User: The target is a DUF3297 family protein from an unclassified Variovorax, possibly just one domain.

Target sequence: MNDSTTRPDLPDHLSIDPRSAHHVAAVFEHDIGIRFNGKDRADVEEYCVSEGWIKVPAGKTLDRKGKPLMLKLKGKVEAFYR

Starting nanobody, numbered sequentially: QVQLQESGGGLVQAGGSLRLSCAASGRTDSNNAMAWFRQTPGKEREFVAAILFRWDSTLYADSVKGRLTISRGNAKNTVSLQMNVLKPDDTAVYYCAASERRGLYNYAYWGQGTQVTVSS

Predicted structure:
């Protein structure tokens, strides 16, 4: 707790959405990387390692409320701190 | 490539207020989160506040709730940190940070920092 160098373990399931039950604010103090099927992806907004999926936006355009269409892709997920 | 420039730091008396600004330039056409962090000598960097543009949502560290407010600035991809009822413990270098264009990448881009000094 008082150790200033300890990063929290990355959760098995993590979402960038602050309203999600899977949002863990503490990990967002650090840079997170995601590899999907061995390749780095910069567009992952939610992942689950044990279930083997990521969620990514289906395009670049957001509606006025900022809610893109999301795709759930099944595969091998690795999450790590950069 | 995103460049961040903070402004608004300075010396202020305890109980006073300051408003920090951070402007992002470069490739800013994607969903981004922007955040403020602070660091005092001898301590690790501390998260202060973030705004997630897509959800129009803010996050605050418990230590600053009710006193510090992050908001959108007037210009695109600009955020402000309104700092009220400042205490000597708020003395720190304040860093603006921005996430990668999309996704879970936390805060890939950082400014040089702006000093806030709160005197008693």
């Amino acid at each position: 707790m008082n150790d200033s160098t300890t990063r929290p373990d990355l959760p098995d399931h993590l979402s960038i959405d602050p309203r999600s039950a899977h949002h863990v604010a503490a990990v967002f103090e650090h840079d997170i990387g995601i590899r999907f099927n061995g390749k780095d992806r910069a567009d992952v907004e939610e992942y689950c390692v044990s279930e083997g999926w990521i969620k990514v936006p289906a395009g670049k355009t957001l509606d006025r409320k900022g809610k893109p269409l999301m795709l759930k892709l099944k595969g091998k997920v690795e999450a790590f701190y950069r | 490539q995103v460049q961040l420039q903070e402004s608004g730091g300075g010396l202020v008396q305890a109980g006073g207020s300051l408003r920090l600004s951070c402007a992002a330039s470069g490739r800013t056409d994607s969903n981004n989160a922007m955040a403020w962090f602070r660091q005092t000598p001898g301590k690790e960097r501390e998260f202060v506040a973030a705004i997630l543009f897509r959800w129009d949502s803010t996050l605050y560290a418990d230590s600053v709730k009710g006193r510090l407010t992050i908001s959108r600035g007037n210009a695109k991809n600009t955020v402000s940190l309104q700092m009220n009822v400042l205490k000597p413990d708020d003395t720190a270098v304040y860093y603006c940070a921005a996430s990668e264009r999309r996704g879970l990448y936390n805060y890939a881009y950082w400014g040089q920092g702006t000093q806030v000094t709160v005197s008693s």

Where is the site?

Advisor: It spans target strand residues including Leu14, Ile32 and Glu45, helical Phe28 and Glu29, and loops carrying Ile16, Pro18 and Asp43. All structures and binding effects here come from computation, not experiment. Each round makes substitutions in the parent, the best binder so far, and only improvements carry forward.

User: Take Leu52Tyr with Arg54Val in CDR2. Leu52 rests on target Pro18; Arg54 salt-bridges target Glu45 and lies against Pro68. Does binding improve on the parent?

Advisor: No, predicted binding declines. No reliable pose emerges, though losing the salt bridge is a plausible cause.

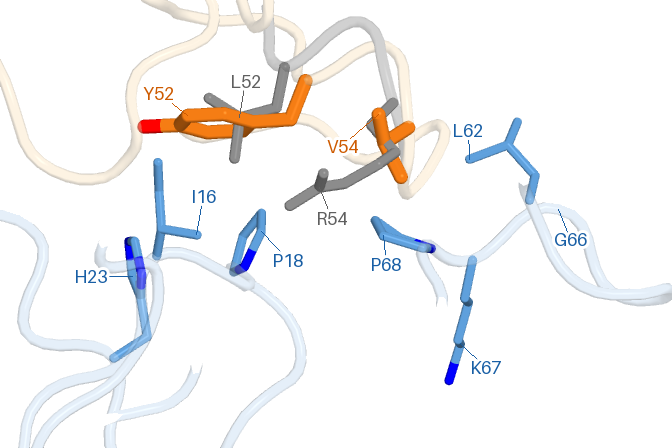
Leu52Tyr and Arg54Val near Pro18 and Pro68, with old side chains gray, new ones orange and target residues blue. These views use one predicted model apiece and draw its polar contacts as dashes; the description keeps to bonds found in a majority of the models.

User: Would Arg54Thr with Leu59Asn beat the parent? Besides Arg54's contacts, Leu59 grazes target Pro18 and His23.

Advisor: Probably not; it is predicted to fall short, with its placement uncertain. Both losing pairs remove Arg54, which casts suspicion there.

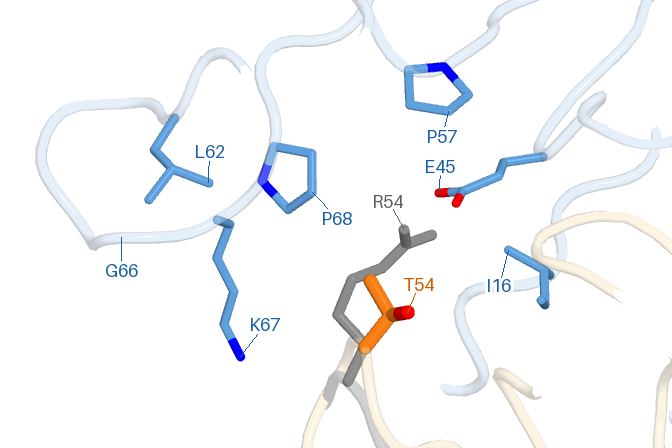
Arg54Thr near target Glu45 and Pro68.

User: CDR3's Leu104 nestles among target Leu14, Ile16, Phe28, Ile34, Val44, Glu45 and Tyr47, hydrogen-bonding backbone to backbone with Val44. Any penalty from Leu104Met?

Advisor: None predicted, and no bonus either. Methionine keeps that bond and reaches target Ser15, Ile32 and Glu46, but leaves Phe28. One flexible hydrophobic chain apparently replaces another.

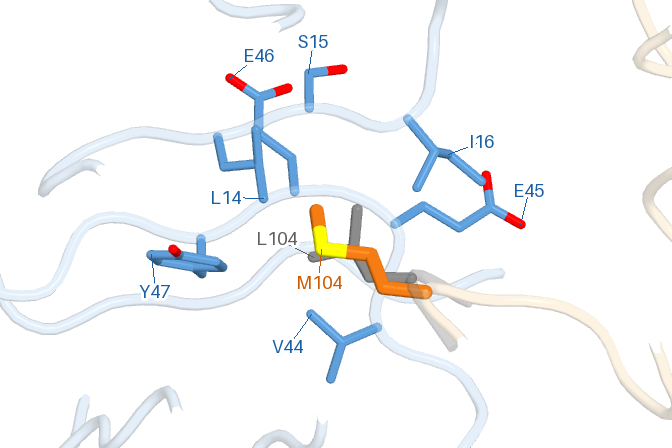
Leu104Met beside target Leu14, Ile16 and Tyr47.

User: What follows from Leu104Arg in that pocket, plus Ala108Asp, where alanine skims target Asp31?

Advisor: Predicted binding weakens, without a dependable pose. Burying a charge could be costly, as could bringing two aspartates together.

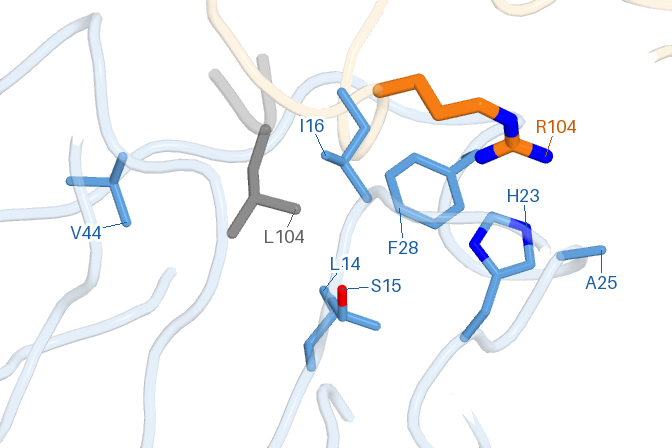
Leu104Arg near target Leu14 and Phe28, overlaid on the parent's pose.

User: Explain how Trp55Leu, Gly103Leu and Leu104Phe change binding. Trp55 covers target Ile16, Asp17 and Pro18, hydrogen-bonding Asp17; Gly103, beside the pocket residue, brushes Ile16 and Ala42 through Glu45.

Advisor: They erode predicted binding and leave the pose unresolved. Losing tryptophan's broad ring or crowding the pocket might be responsible.

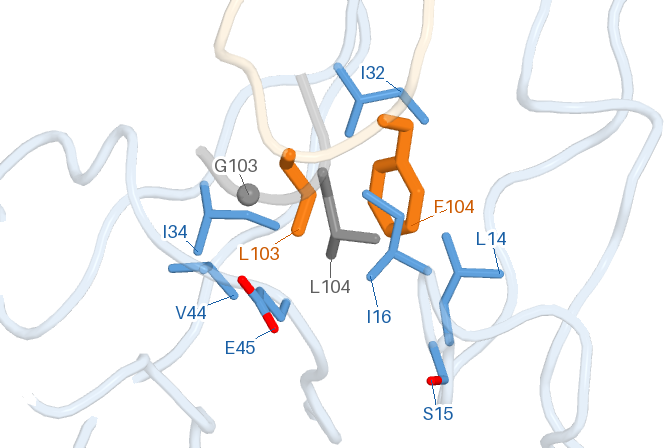
Gly103Leu and Leu104Phe near target Ile16 and Val44.

User: Do Gly103Asp, Leu104Arg and Tyr107Phe improve binding? The first two sit at the pocket, and Tyr107 leans on target Phe28.

Advisor: No, computed binding drops. The geometry is uncertain, but two charges now arrive where the target offers hydrophobic and acidic side chains, and each could meet an unsuitable neighbor.

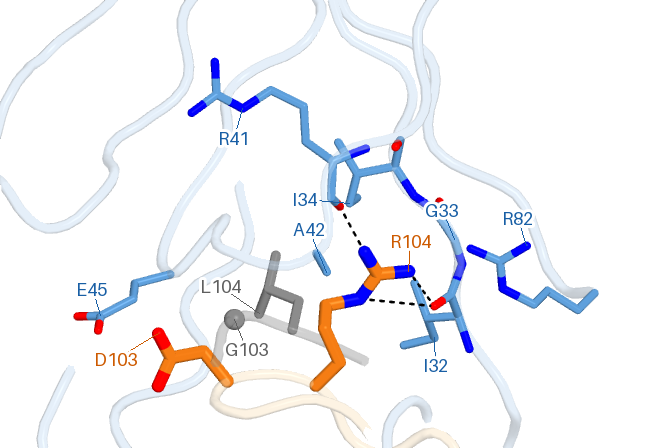
Gly103Asp and Leu104Arg near target Ile32 and Glu45.

User: Would Gly103Val and Tyr107Lys, at those same contacts, outdo the parent?

Advisor: Probably not; they trail in the prediction, with no convincing placement. Valine may crowd the target's strand, and lysine offers Phe28 no ring.

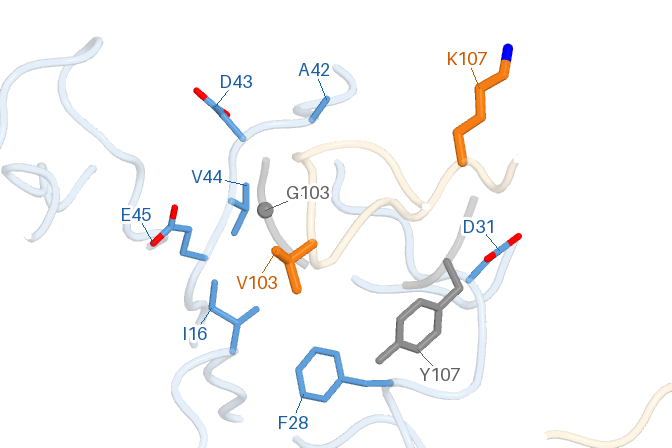
Gly103Val and Tyr107Lys near target Val44 and Phe28.

User: Is there a cost to Leu52Tyr with Leu104Ser, replacing the leucines on target Pro18 and in the pocket?

Advisor: Neither cost nor gain is predicted. With no trustworthy pose, however, the tie is unexplained and is weak evidence that the pocket tolerates serine.

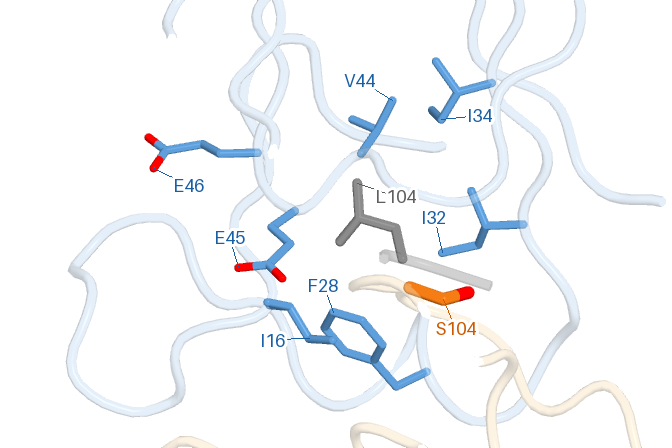
Leu104Ser near target Phe28 and Ile34, overlaid on the parent's pose.

User: What do Arg102Trp, Gly103Tyr and Asn106Val do? Arg102 grazes target Ala42, Asp43, Pro57 and Lys60, Gly103 skirts Val44, and Asn106 touches Phe28 and hydrogen-bonds the Val27 and His30 backbone.

Advisor: Modelled binding weakens, and no pose is clear. Added bulk or lost hydrogen bonds could account for it.

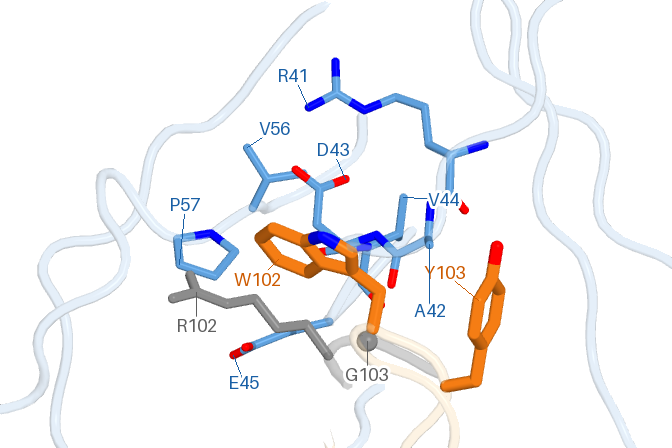
Arg102Trp and Gly103Tyr near target Asp43 and Pro57, overlaid on the parent's pose.

User: How do Arg102Ile and Tyr105Leu affect binding? Arg102 has only those light contacts; Tyr105 meets target Ile32, Ala42 and Arg82, hydrogen-bonding the last.

Advisor: They boost predicted binding greatly, making this the new parent. The binder shifts: Ile102 settles against target Ile16 and Glu45, and Leu105 against Ile16 and Phe28. Binder Leu52 also moves onto Ile16, Ser57 onto Pro18, and Leu59 onto Ala25. Hydrophobic enclosure of Ile16 probably helps, though neither substitution can claim sole credit.

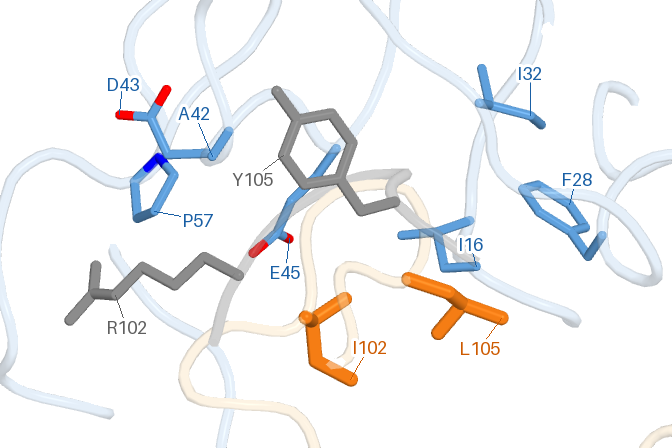
Arg102Ile and Tyr105Leu around target Ile16 and Phe28.

User: Are Leu52Trp, Leu59Gln and Asn106Gly an improvement? The leucines contact target Ile16 and Ala25 respectively, while Asn106 now just skims Ala42.

Advisor: No, predicted binding falls sharply. Trp52 spreads over target Ile16, Pro18 and His23, while Gln59 and Gly106 make only glancing contact. The pose moves and binder Leu105 loses Ile16, suggesting a disrupted hydrophobic cluster.

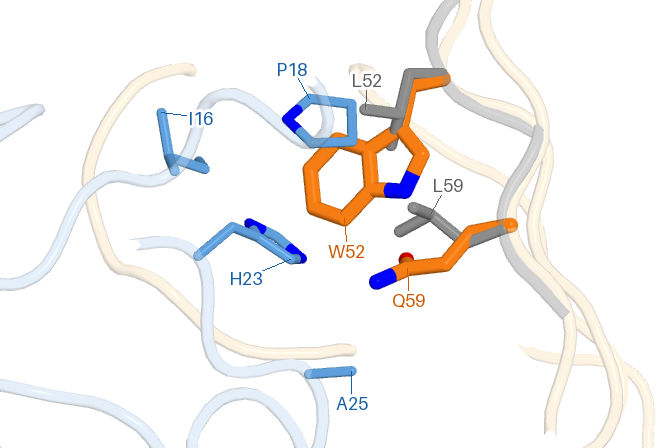
Leu52Trp and Leu59Gln near target Ile16 and Ala25, with the parent overlaid on the new pose.

User: Would Asn106Arg alone, at that light contact with target Ala42, beat the parent?

Advisor: Most likely, yes; it is predicted to bind better and becomes the parent. Arginine reaches target Asp40, forming a salt bridge that seems to outweigh lying against the similarly charged Arg82.

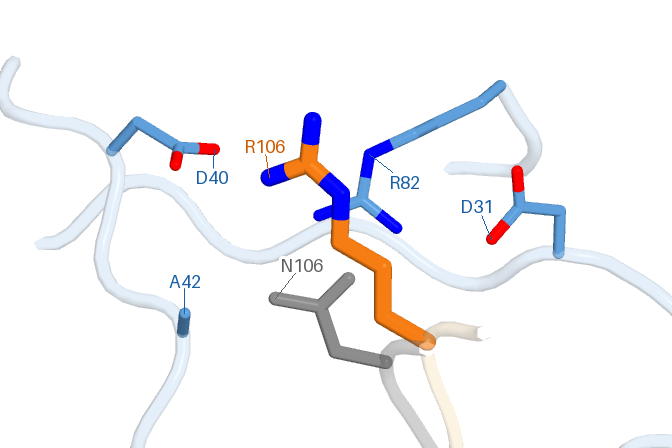
Asn106Arg near target Asp40 and Arg82.

User: Any penalty from Leu59Gln, Arg101Phe and Gly103Trp? The old residues meet target Ala25, Asp43 and, faintly, the stretch around Val44.

Advisor: Yes, a large predicted one. Gln59 makes little contact, Phe101 finds target Ala42, and Trp103 invades the pocket. The pose shifts and binder Leu104 loses Phe28 and Ile34, so tryptophan may be displacing a better occupant.

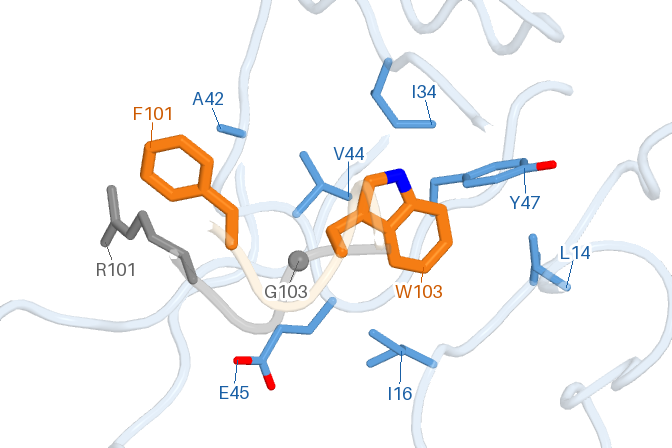
Gly103Trp and Arg101Phe near target Leu14, Tyr47 and Ala42.

User: What comes of Leu52Ile, Arg101Ile and Leu104Met? The old residues contact target Ile16, Asp43 and the pocket, respectively.

Advisor: Predicted binding strengthens, and all three carry forward. Ile52 keeps target Ile16, Ile101 covers Ala42 and Asp43, and Met104 retains the pocket and backbone bond. Binder Arg106 now pairs with target Asp31, although Trp55 loses its hydrogen bond. Methionine alone was neutral earlier, so the gain may lie with the isoleucines or the combination.

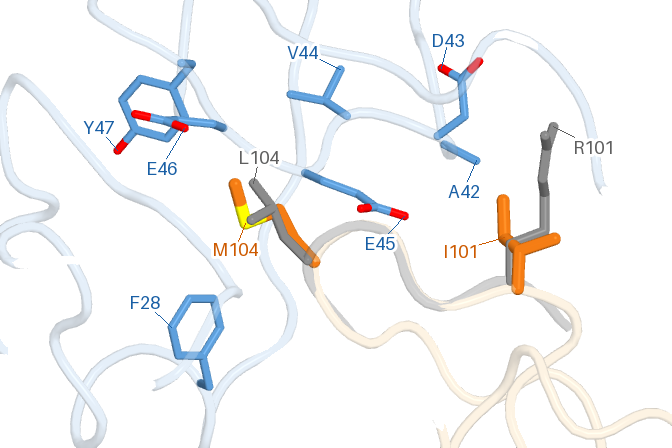
Arg101Ile and Leu104Met near target Ala42, Phe28 and Tyr47.

User: How do Leu105Arg and Arg106Gln change binding? Leu105 touches target Ile16, and Arg106 bridges to Asp31.

Advisor: They badly erode predicted binding. Arg105 lies against positive target Arg82, and Gln106 only brushes Phe28 and Asp31. The pair gives up hydrophobic contact and a salt bridge, and both losses probably matter.

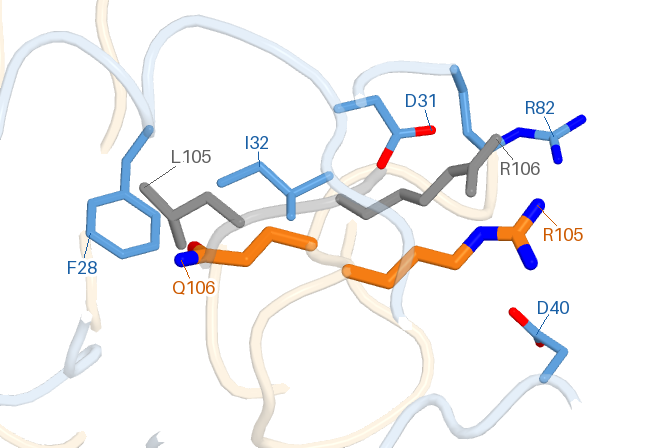
Leu105Arg and Arg106Gln near target Asp31 and Arg82, with the parent overlaid on the new pose.

User: Does Arg54Ile improve on the parent? Arg54 still engages target Glu45 and Pro68.

Advisor: No, computed binding plunges, leaving no credible pose. This single substitution isolates Arg54's importance. Like valine and threonine, isoleucine is short and uncharged, so the missing salt bridge is the likely reason.

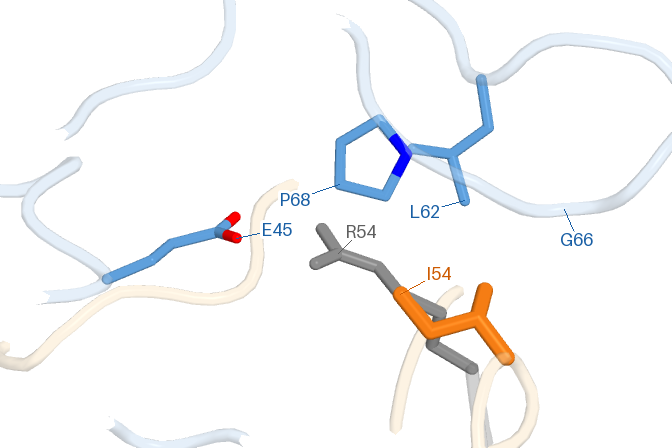
Arg54Ile near target Glu45 and Pro68.

User: Would Leu59Ile with Ile102Tyr surpass the parent? Leu59 sits on target Ala25, and Ile102 on Ile16.

Advisor: Probably not; predicted binding is lower. Ile59 loosens from Ala25, and Tyr102 turns toward target Asp43, Glu45 and Pro57. Binder Ile52 also loses Ile16. Uncovering that residue may outweigh Gly103's new backbone hydrogen bond to target Glu45.

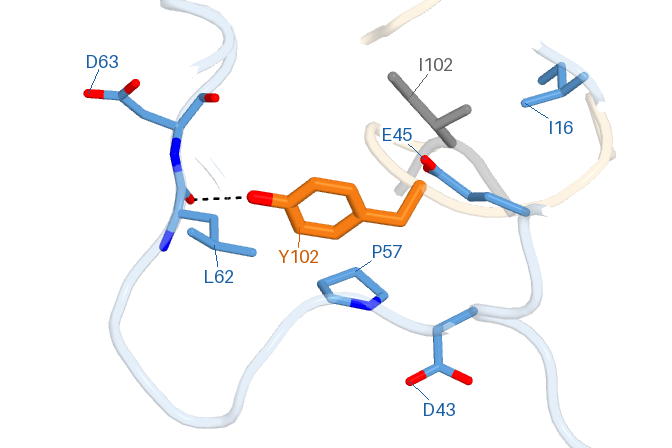
Ile102Tyr near target Ile16, Asp43 and Pro57.

User: Do Asn31Ser, Leu59Gly and Ile101Phe carry a cost? CDR1's Asn31 grazes target Leu62, Leu59 contacts Ala25, and Ile101 covers Ala42 and Asp43.

Advisor: Yes, a heavy predicted cost. Ser31 has no lasting contact, and Gly59 hardly any. The binder shifts, with Phe101 taking target Ile16 and Trp55 losing it. A new salt bridge from framework Arg45 to target Glu29 apparently cannot compensate.

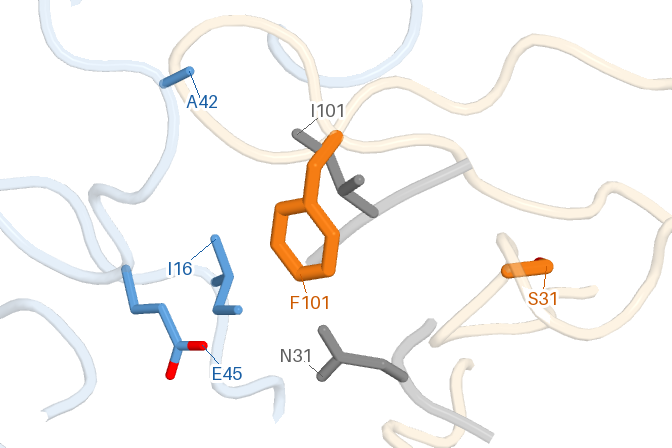
Asn31Ser and Ile101Phe near target Ile16 and Ala42, with the parent overlaid on the new pose.

User: What results from Gly103Ile, Leu105Ile and Arg106Glu? Gly103 skirts target Val44, Leu105 touches Ile16, and Arg106 pairs with Asp31.

Advisor: Predicted binding becomes much weaker, with no reliable pose. Glutamate might repel target Asp31, and isoleucine might crowd glycine's space.

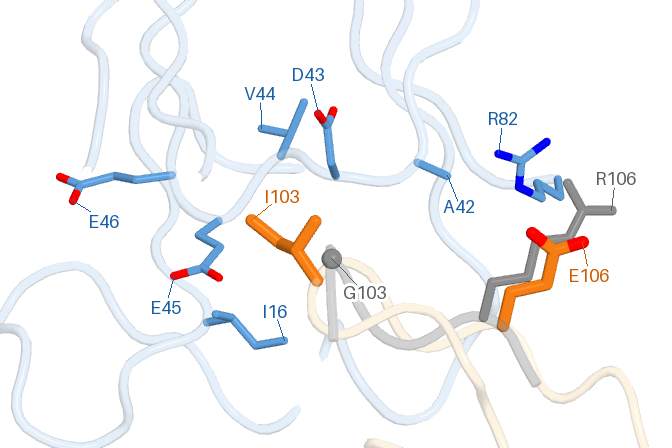
Gly103Ile and Arg106Glu near target Val44 and Arg82.

User: Which design is best overall?

Advisor: The one carrying Leu52Ile, Arg101Ile, Arg102Ile, Leu104Met, Tyr105Leu and Asn106Arg. It has a confidently modelled interface and far better predicted binding than the start.

Its sequence: QVQLQESGGGLVQAGGSLRLSCAASGRTDSNNAMAWFRQTPGKEREFVAAIIFRWDSTLYADSVKGRLTISRGNAKNTVSLQMNVLKPDDTAVYYCAASEIIGMLRYAYWGQGTQVTVSS

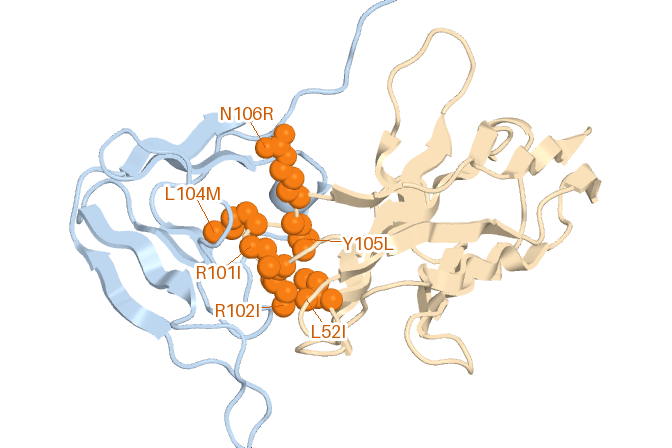
The final complex, with the target pale blue, the binder pale orange and changed side chains as orange spheres.

User: What does this target want from a binder?

Advisor: The predictions favor aliphatic side chains at binder positions 52, 102 and 105, joining Trp55 around target Ile16. Leucine or methionine at 104 suits the pocket lined by target Leu14, Phe28 and Tyr47, with a backbone bond to Val44. Binder Leu59 and Ile101 cover target Ala25 and Ala42. Arginines at 54 and 106, pairing with target Glu45 and Asp31 or Asp40, have the clearest individual support.

The predictions disfavor removing either arginine. More tentatively, since these changes always come in combination, they argue against replacing Gly103 or Leu59, adding aromatic bulk at 101 or 102, and placing charge at 104 or 105.